A proline on a strand of the target, a Nudix hydrolase domain-containing protein from Pseudomonadota, offered a small nonpolar ring in a site otherwise rich in arginines and acidic residues. The binder was a 70-residue minibinder that laid two helices against this site. None of these binders was made or assayed, so every structure and binding effect is a prediction.

Target sequence: MTPWRPPQNIRAKVIGLAWRGDLLLAMEIRDDAGRLKGLRPLGGSIAFGETRDEALIREFREELGCGVTRTGPWSVFENIFRHEGALGHEIVFAADLDLHDAALYGRDAIAFREDDGTPCLARWVRPDALDEGMALFPDGLAAALMARP

Starting binder: GLTEEERERLRAEIRNHLEEMIDLAEIAAEYLAEKRRKGEEEAVKVQTAQYTEMLRDLFEEVVRKAKALQ

Modelled complex:
């Protein structure tokens, strides 16, 4: 029996950039020991047959129970990484958005669950002032945000 | 010292953290119970570690903010 491996395909994803002043809404990414490695904006995979806008709306409805309006153009990131020796490849579309639930802007921590029930925690963070050793995912996002006029 | 606006903001942040700790506990309890029932021991181990650190970090922030109000 050969070892199972993840499918070798390119996955398309959307992420939404919600801002509270200079603070970006992002979920915590932790290693297997539970140590915080970095942060990633909320979003997820584009389903077969979905436009990017449809996926963005669906993901925020599912995760935060919240409608959204995209407020800016799409940026694109090519996210190539290794996990357990396996190569991963994602095309990530990112766009600024407004959350329709104003109460979320007043919550400094937001607990939610992913599709499989996994507990997650989102926070408002300064992407240009992350603690040492912390990354903003996908790679390249922090640099792109700092390059904005 | 802290202005009254700053104090009220800290009180609201503490309240939010405590509420999110309760929500995380409920989410994690359901997740871990399901994984234990299915015998998924590695998922239980990893998620327990992640949930514990999420809680610890929130709790430490509550303590820090509460001390700032003294």
């Amino acid at each position: 029996m050969t070892p199972w491996r993840p499918p070798q395909n390119i996955r398309a994803k959307v992420i939404g950039l919600a801002w509270r002043g200079d603070l970006l809404l992002a979920m915590e990414i932790r290693d297997d020991a539970g140590r915080l490695k970095g942060l990633r904006p909320l979003g997820g995979s584009i389903a077969f047959g979905e436009t990017r806008d449809e996926a963005l709306i669906r993901e925020f409805r599912e995760e935060l129970g919240c409608g959204v309006t995209r407020t800016g153009p799409w940026s694109v990131f090519e996210n190539i990484f290794r996990h357990e020796g396996a190569l991963g490849h994602e095309i990530v579309f990112a766009a600024d958005l407004d959350l329709h639930d104003a109460a979320l802007y007043g919550r400094d921590a937001i607990a939610f669950r992913e599709d499989d029930g996994t507990p997650c925690l989102a926070r408002w963070v300064r992407p240009d002032a992350l603690d040492e050793g912390m990354a903003l995912f996908p790679d390249g996002l922090a640099a792109a945000l700092m390059a904005r006029p | 010292g802290l202005t009254e606006e700053e104090r009220e903001r800290l009180r609201a942040e503490i309240r939010n953290h405590l509420e999110e700790m309760i929500d995380l506990a409920e989410i994690a309890a359901e997740y871990l119970a399901e994984k234990r029932r299915k015998g998924e021991e590695e998922a239980v181990k990893v998620q327990t570690a992640q949930y514990t650190e999420m809680l610890r970090d929130l709790f430490e922030e509550v303590v820090r903010k509460a001390k700032a109000l003294q």

Binder helix 1 ran along target residues R107 to R113 and reached that proline, P119. Helix 2 lay against target R30 to G34, as well as P119, L121 and R123. Each mutant was made from, and compared with, the best design so far, called the reference.

The edit D57V, in helix 2, sharply decreased predicted affinity. The aspartate had formed a salt bridge with target R30, and with valine the binder could not be placed reliably. A branched hydrocarbon offers arginine neither charge nor hydrogen bonds, which may explain the loss. The starting design remained the reference.

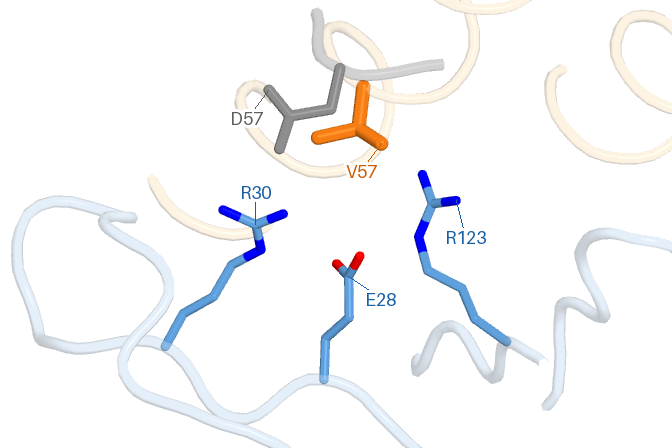
Binder edit D57V, with the old side chain in gray, the new one in orange, and target E28, R30 and R123 in blue. Only one of the repeated predictions is pictured each time, with dashes for its possible hydrogen bonds; only those that persist from model to model count as bonds in the text.

Computed binding also went far down with M54Y, one turn earlier. Methionine had rested against target R30, whereas the mutant gave no dependable complex. A rigid aromatic ring may not fit where a slender, flexible chain did.

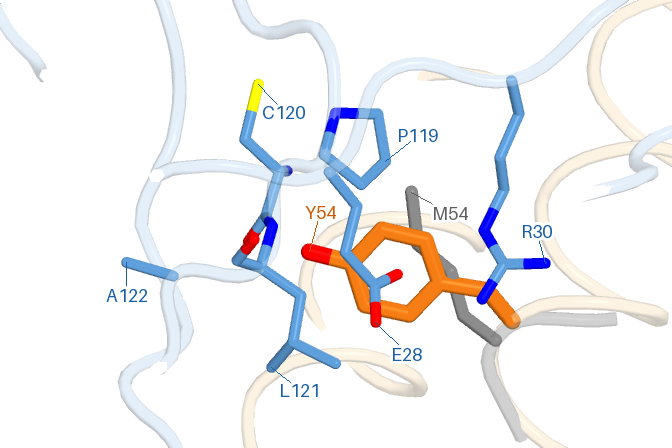
M54Y laid onto the earlier design's pose, near target R30, P119 and L121.

M54I, at the same position, brought another large decrease in predicted affinity and left the binding mode uncertain. Isoleucine is nonpolar and about the size of methionine, so hydrophobicity alone seemed insufficient. Together, the two mutants suggested that packing against target R30 depended on an unbranched, adaptable side chain.

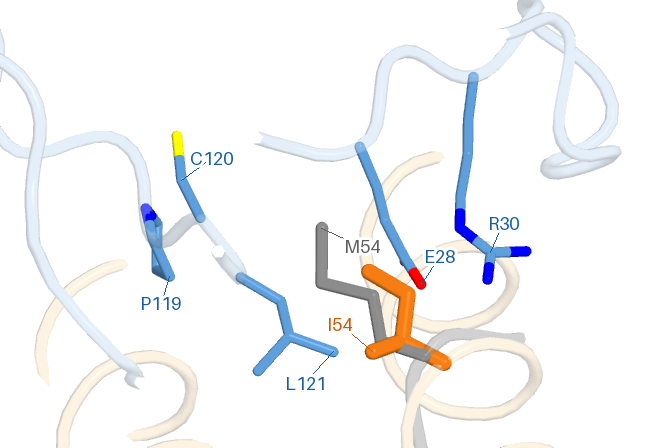
M54I among target E28, R30, C120 and L121.

With E20P, in helix 1, computed binding went down. Glutamate had made a salt bridge with target R107, packed against A109 and I110, and hydrogen-bonded to the A111 backbone. Proline kept only the A109 contact, and its lack of a backbone NH may have disturbed the helix. Binder N16 also let go of target R107 and D108. New hydrogen bonds from binder I27 to target R113 and from binder Y51 to target P119 apparently did not compensate.

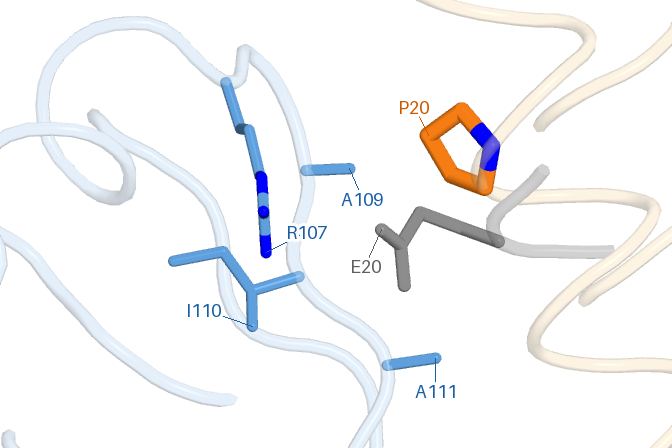
E20P beside target R107, A109, I110 and A111.

E53A, in helix 2, greatly increased predicted affinity and became the reference. Both side chains lay against target G34, and binder Q50 lost its own contact with that glycine, so the contacts did not explain the gain. Plausibly, a small, helix-favoring alanine sat more comfortably than a carboxylate against a target loop already carrying D31 and D32.

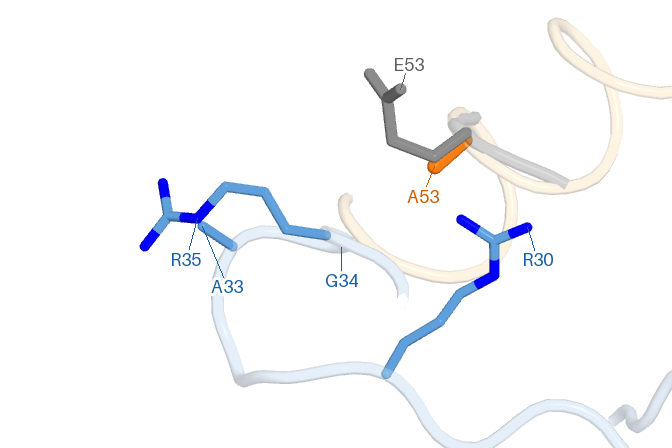
E53A next to target R30, A33, G34 and R35.

The helix 1 edit Y31L sent computed binding steeply down. Tyrosine had covered target G117, T118 and P119, but no trustworthy arrangement emerged with leucine. Its forked shape may have suited that surface poorly, although the cause remained uncertain.

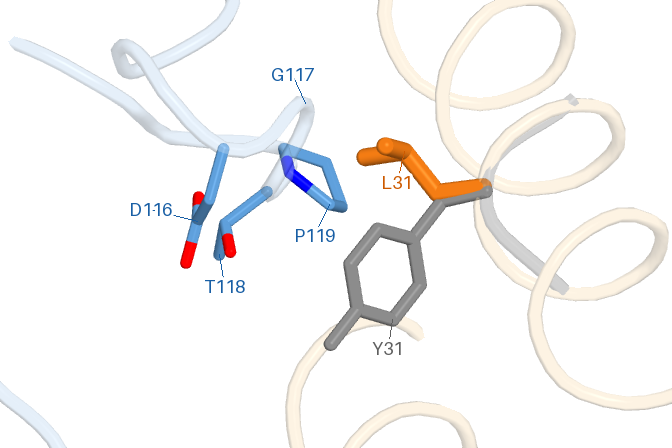
Y31L superimposed on the earlier design's pose, with target D116 to P119.

Predicted affinity decreased with E40Q, in the loop between the binder's helices. Glutamate and glutamine both touched target M1. The edit removed a charge while preserving shape, and the contacts offered no explanation for the decline.

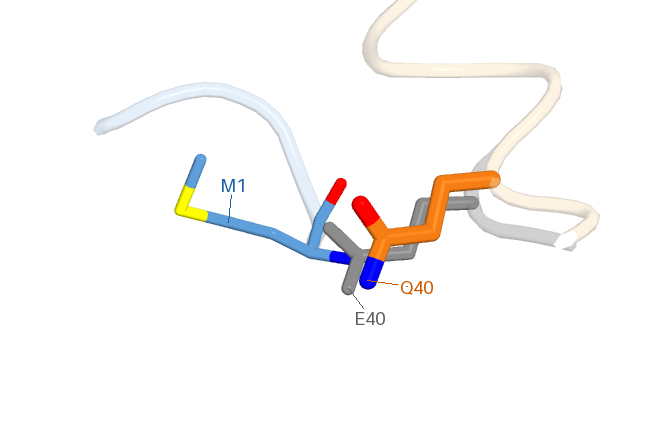
E40Q alongside target M1.

For Q47L, in helix 2, computed binding went down by a wide margin. Glutamine had leaned on target P119, and the mutant lacked a credible docked structure. Leucine might seem a natural partner for a proline ring, but the position may have needed glutamine's narrower stem or polar tip.

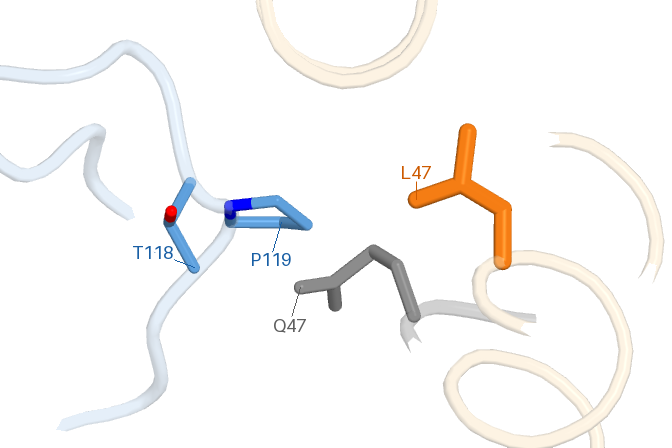
Q47L overlaid on the earlier design's pose, beside target T118 and P119.

A28T, in helix 1, increased predicted affinity and was carried forward with E53A. Alanine had sat against target P119, while threonine only grazed it. The gain therefore came with no added contact to account for it, a reminder that a larger side chain does not always pack more closely.

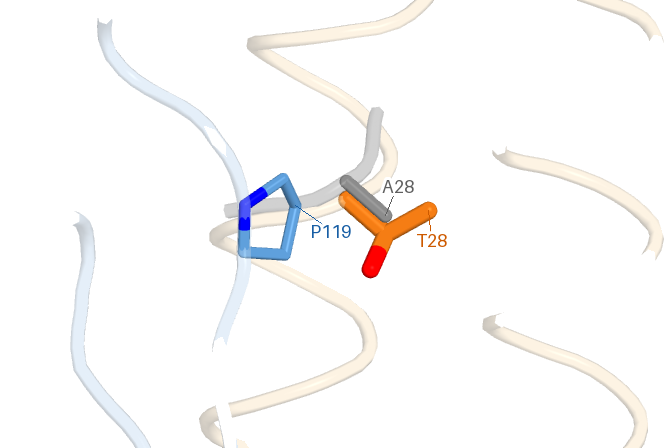
A28T and target P119.

One turn earlier, L24T caused a large drop in computed binding. Leucine had made a nonpolar contact with target A111, and the threonine mutant could not be positioned with confidence. A shorter, more polar side chain probably could not supply the same packing.

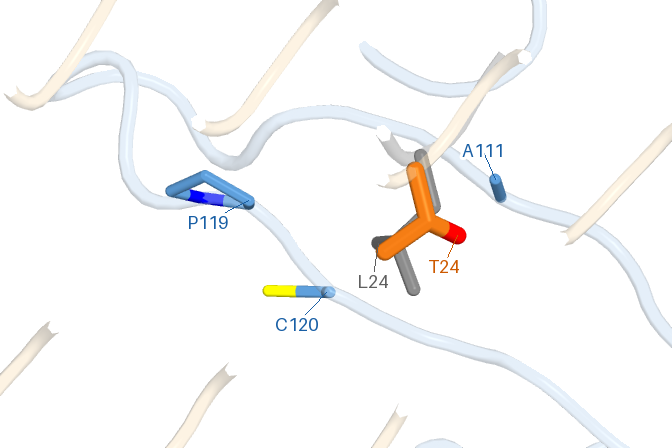
L24T near target A111, P119 and C120.

Predicted affinity was essentially unchanged by E42Q, near the start of helix 2, and the edit was not kept. Either residue packed against target P3, although binder M54 lost touch with target L121 in the mutant. The charge at this position seemed to matter little.

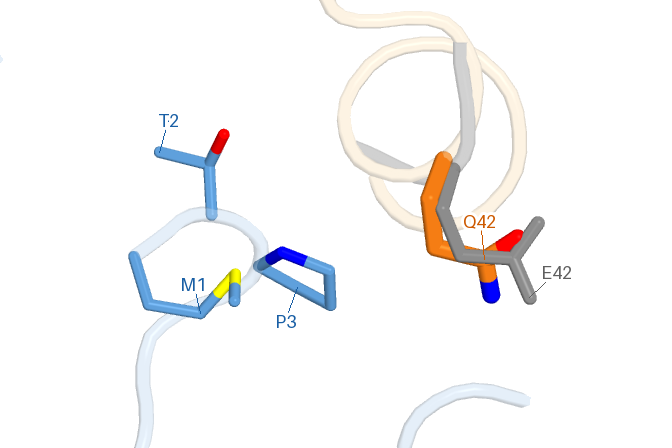
E42Q with target M1, T2 and P3.

Q50E, midway along helix 2, strongly decreased predicted affinity. Packing against target R30 survived, but the hydrogen bond to the backbone of target D31 disappeared. Glutamine's amide can donate a hydrogen to a backbone carbonyl, which a carboxylate cannot do. That loss, along with a new negative charge beside an acidic loop, was the likely cause.

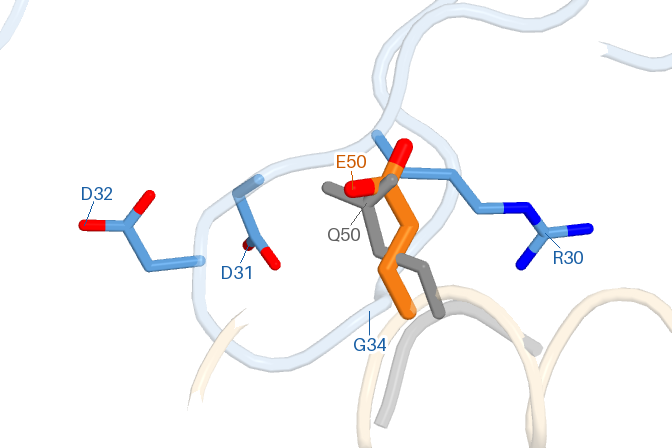
Q50E beside target R30, D31, D32 and G34.

Computed binding went far down with V46M, a turn earlier in the same helix. Valine had touched both P3 and D32 of the target, whereas methionine retained only D32. Contact with both the target's N-terminal segment and its acidic loop may have been what this position contributed.

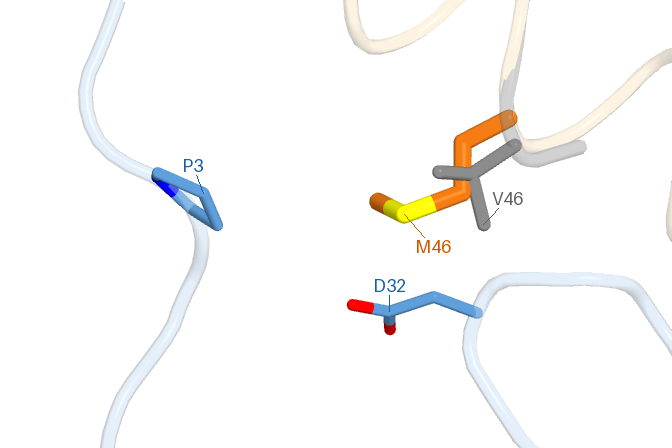
V46M with target P3 and D32.

V46H left computed binding about level, so valine stayed. Histidine kept both target P3 and D32 within reach, although binder A49 came away from target A33 and binder Q50 from target R30. Set beside the methionine mutant, this suggested that keeping the P3 contact mattered more than being small or nonpolar.

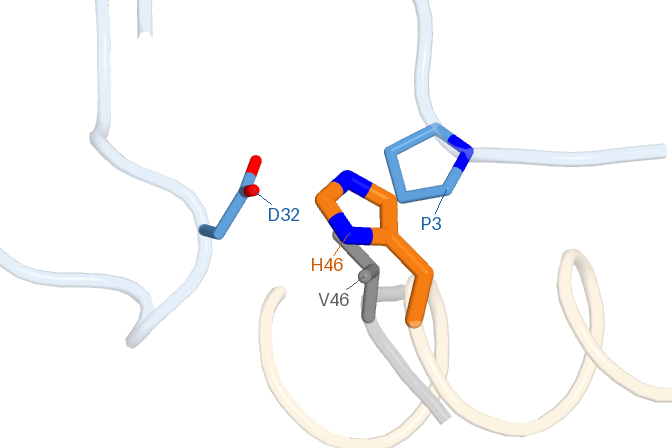
V46H with target P3 and D32.

Back in helix 1, E20T increased predicted affinity and joined A28T and E53A in the reference. Threonine replaced the salt bridge to target R107 with a hydrogen bond, bonded to the backbone of A109 instead of A111, and still packed against A109 and I110. Nearby, binder D23 took up a salt bridge with R107, and binder H17 replaced E13 in packing against target D108. Binder N16 shifted its hydrogen bonding from the backbone of target D108 and A109 to that of G106. Unlike proline, threonine preserved polar contacts at this position, and its shorter reach may have allowed its neighbors to settle more favorably.

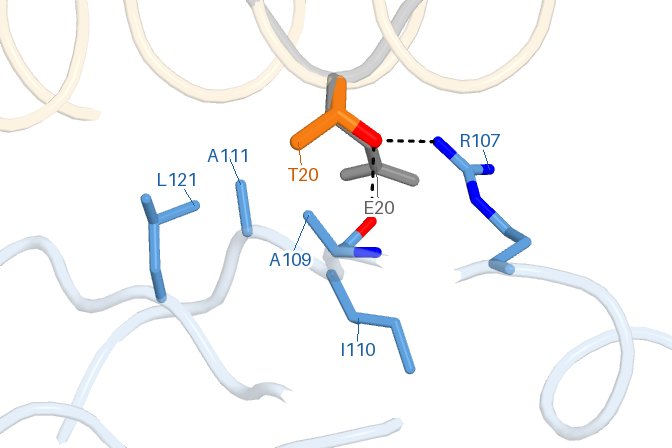
E20T among target R107, A109, I110 and A111.

D57Q, in helix 2, made little difference to predicted affinity and was not adopted. Glutamine exchanged the salt bridge with target R30 for a hydrogen bond, and it removed a negative charge close to target E28. Those effects may have cancelled. Considered with valine, tried on an earlier reference, the result suggested that R30 needed a polar partner, though not necessarily a charged one.

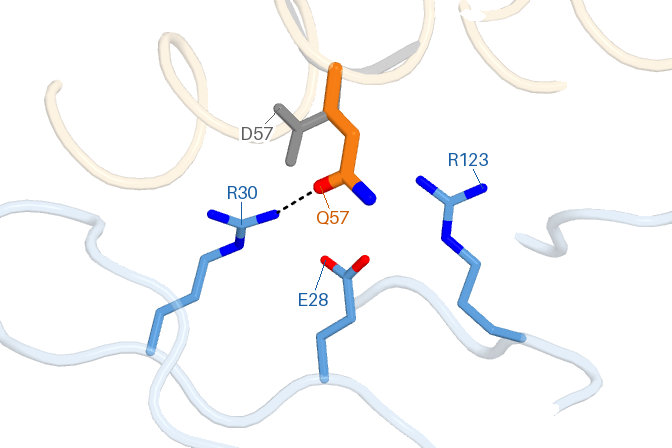
D57Q near target E28, R30 and R123.

Computed binding held roughly steady with Y31S, leaving the reference as it was. Serine scarcely reached target G117, T118 and P119, which tyrosine had covered, but binder T28 now packed against P119 and perhaps compensated. An aromatic ring was thus dispensable in this setting. Leucine had been tried before A28T and E20T, so its loss could have reflected either its shape or its different surroundings.

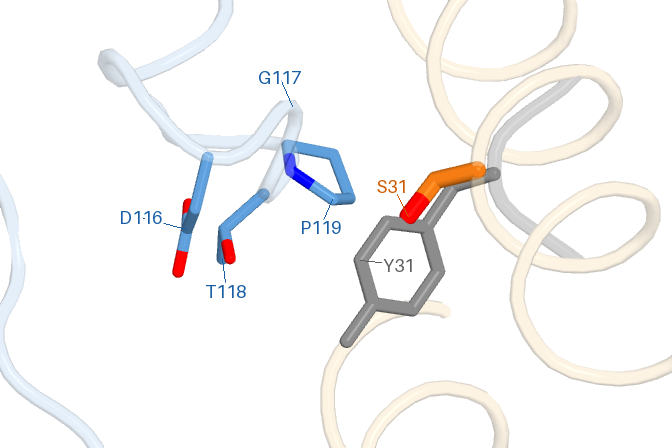
Y31S beside target D116, G117, T118 and P119.

With Y31F, predicted affinity again stayed about the same, and tyrosine was retained. Phenylalanine covered the same stretch of target, G117 to P119, implying that the tyrosine hydroxyl added little.

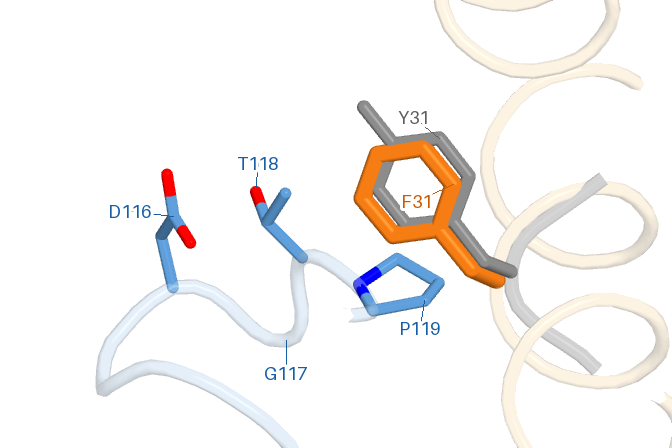
Y31F beside target D116, G117, T118 and P119.

L24K, in helix 1, drove computed binding sharply down. Lysine kept leucine's contact with target A111 and extended to P119 and C120. Elsewhere, binder E40 and Q50 gained contacts with target M1 and G34, respectively, while binder H17 lost target D108 and binder M54 lost target R30. The cost of placing a charge against a largely nonpolar patch probably outweighed the added packing. As with threonine, a polar replacement served this position poorly.

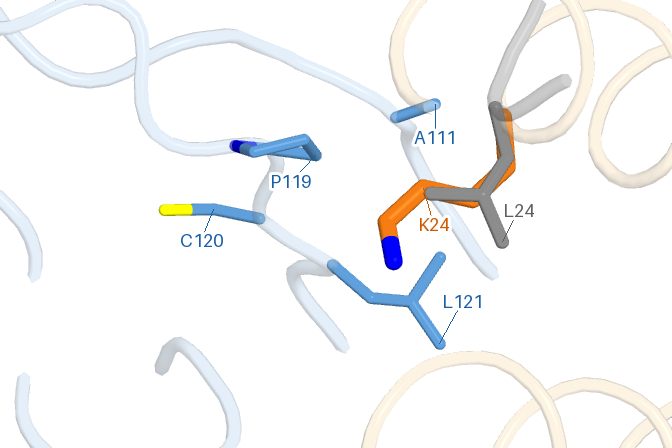
L24K among target A111, P119, C120 and L121.

The best design overall carried E20T, A28T and E53A, and its predicted affinity was far higher than that of the starting binder. Its interface was modelled with confidence.

Final binder: GLTEEERERLRAEIRNHLETMIDLAEITAEYLAEKRRKGEEEAVKVQTAQYTAMLRDLFEEVVRKAKALQ

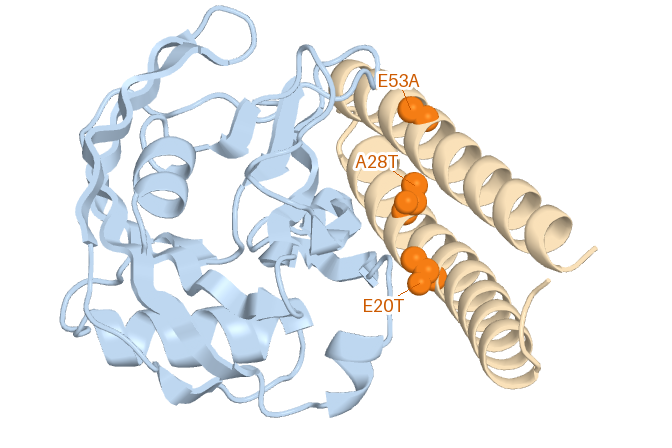
The whole final complex, with the target in pale blue, the binder in pale orange, and the side chains from E20T, A28T and E53A as orange spheres.

Along helix 1, the predictions favored a compact hydrogen-bonding threonine at binder position 20, facing target R107 and A109, and a nonpolar leucine at 24 against target A111. Threonine was preferred to alanine at 28, while 31 accepted tyrosine, phenylalanine or serine. Along helix 2, they favored valine or histidine at 46 to span target P3 and D32, glutamine at 47 against target P119, and a hydrogen-bond donor, glutamine, at 50 for the target D31 backbone. A small alanine suited 53, opposite target G34. Target R30 was best served by a flexible methionine at 54 and a polar aspartate or glutamine at 57.

The final model also included packing by binder I27 and L58, and salt bridges from binder D23, E30, E61 and K65 to target R107, R113, R123 and D108, respectively, although no edit tested their worth. The predictions argued against proline at binder position 20, threonine or lysine at 24, leucine at 31 or 47, glutamine at 40, methionine at 46, tyrosine or isoleucine at 54, and valine at 57. They also strongly disfavored glutamate at 50 or 53, where the binder faced the target's acidic loop.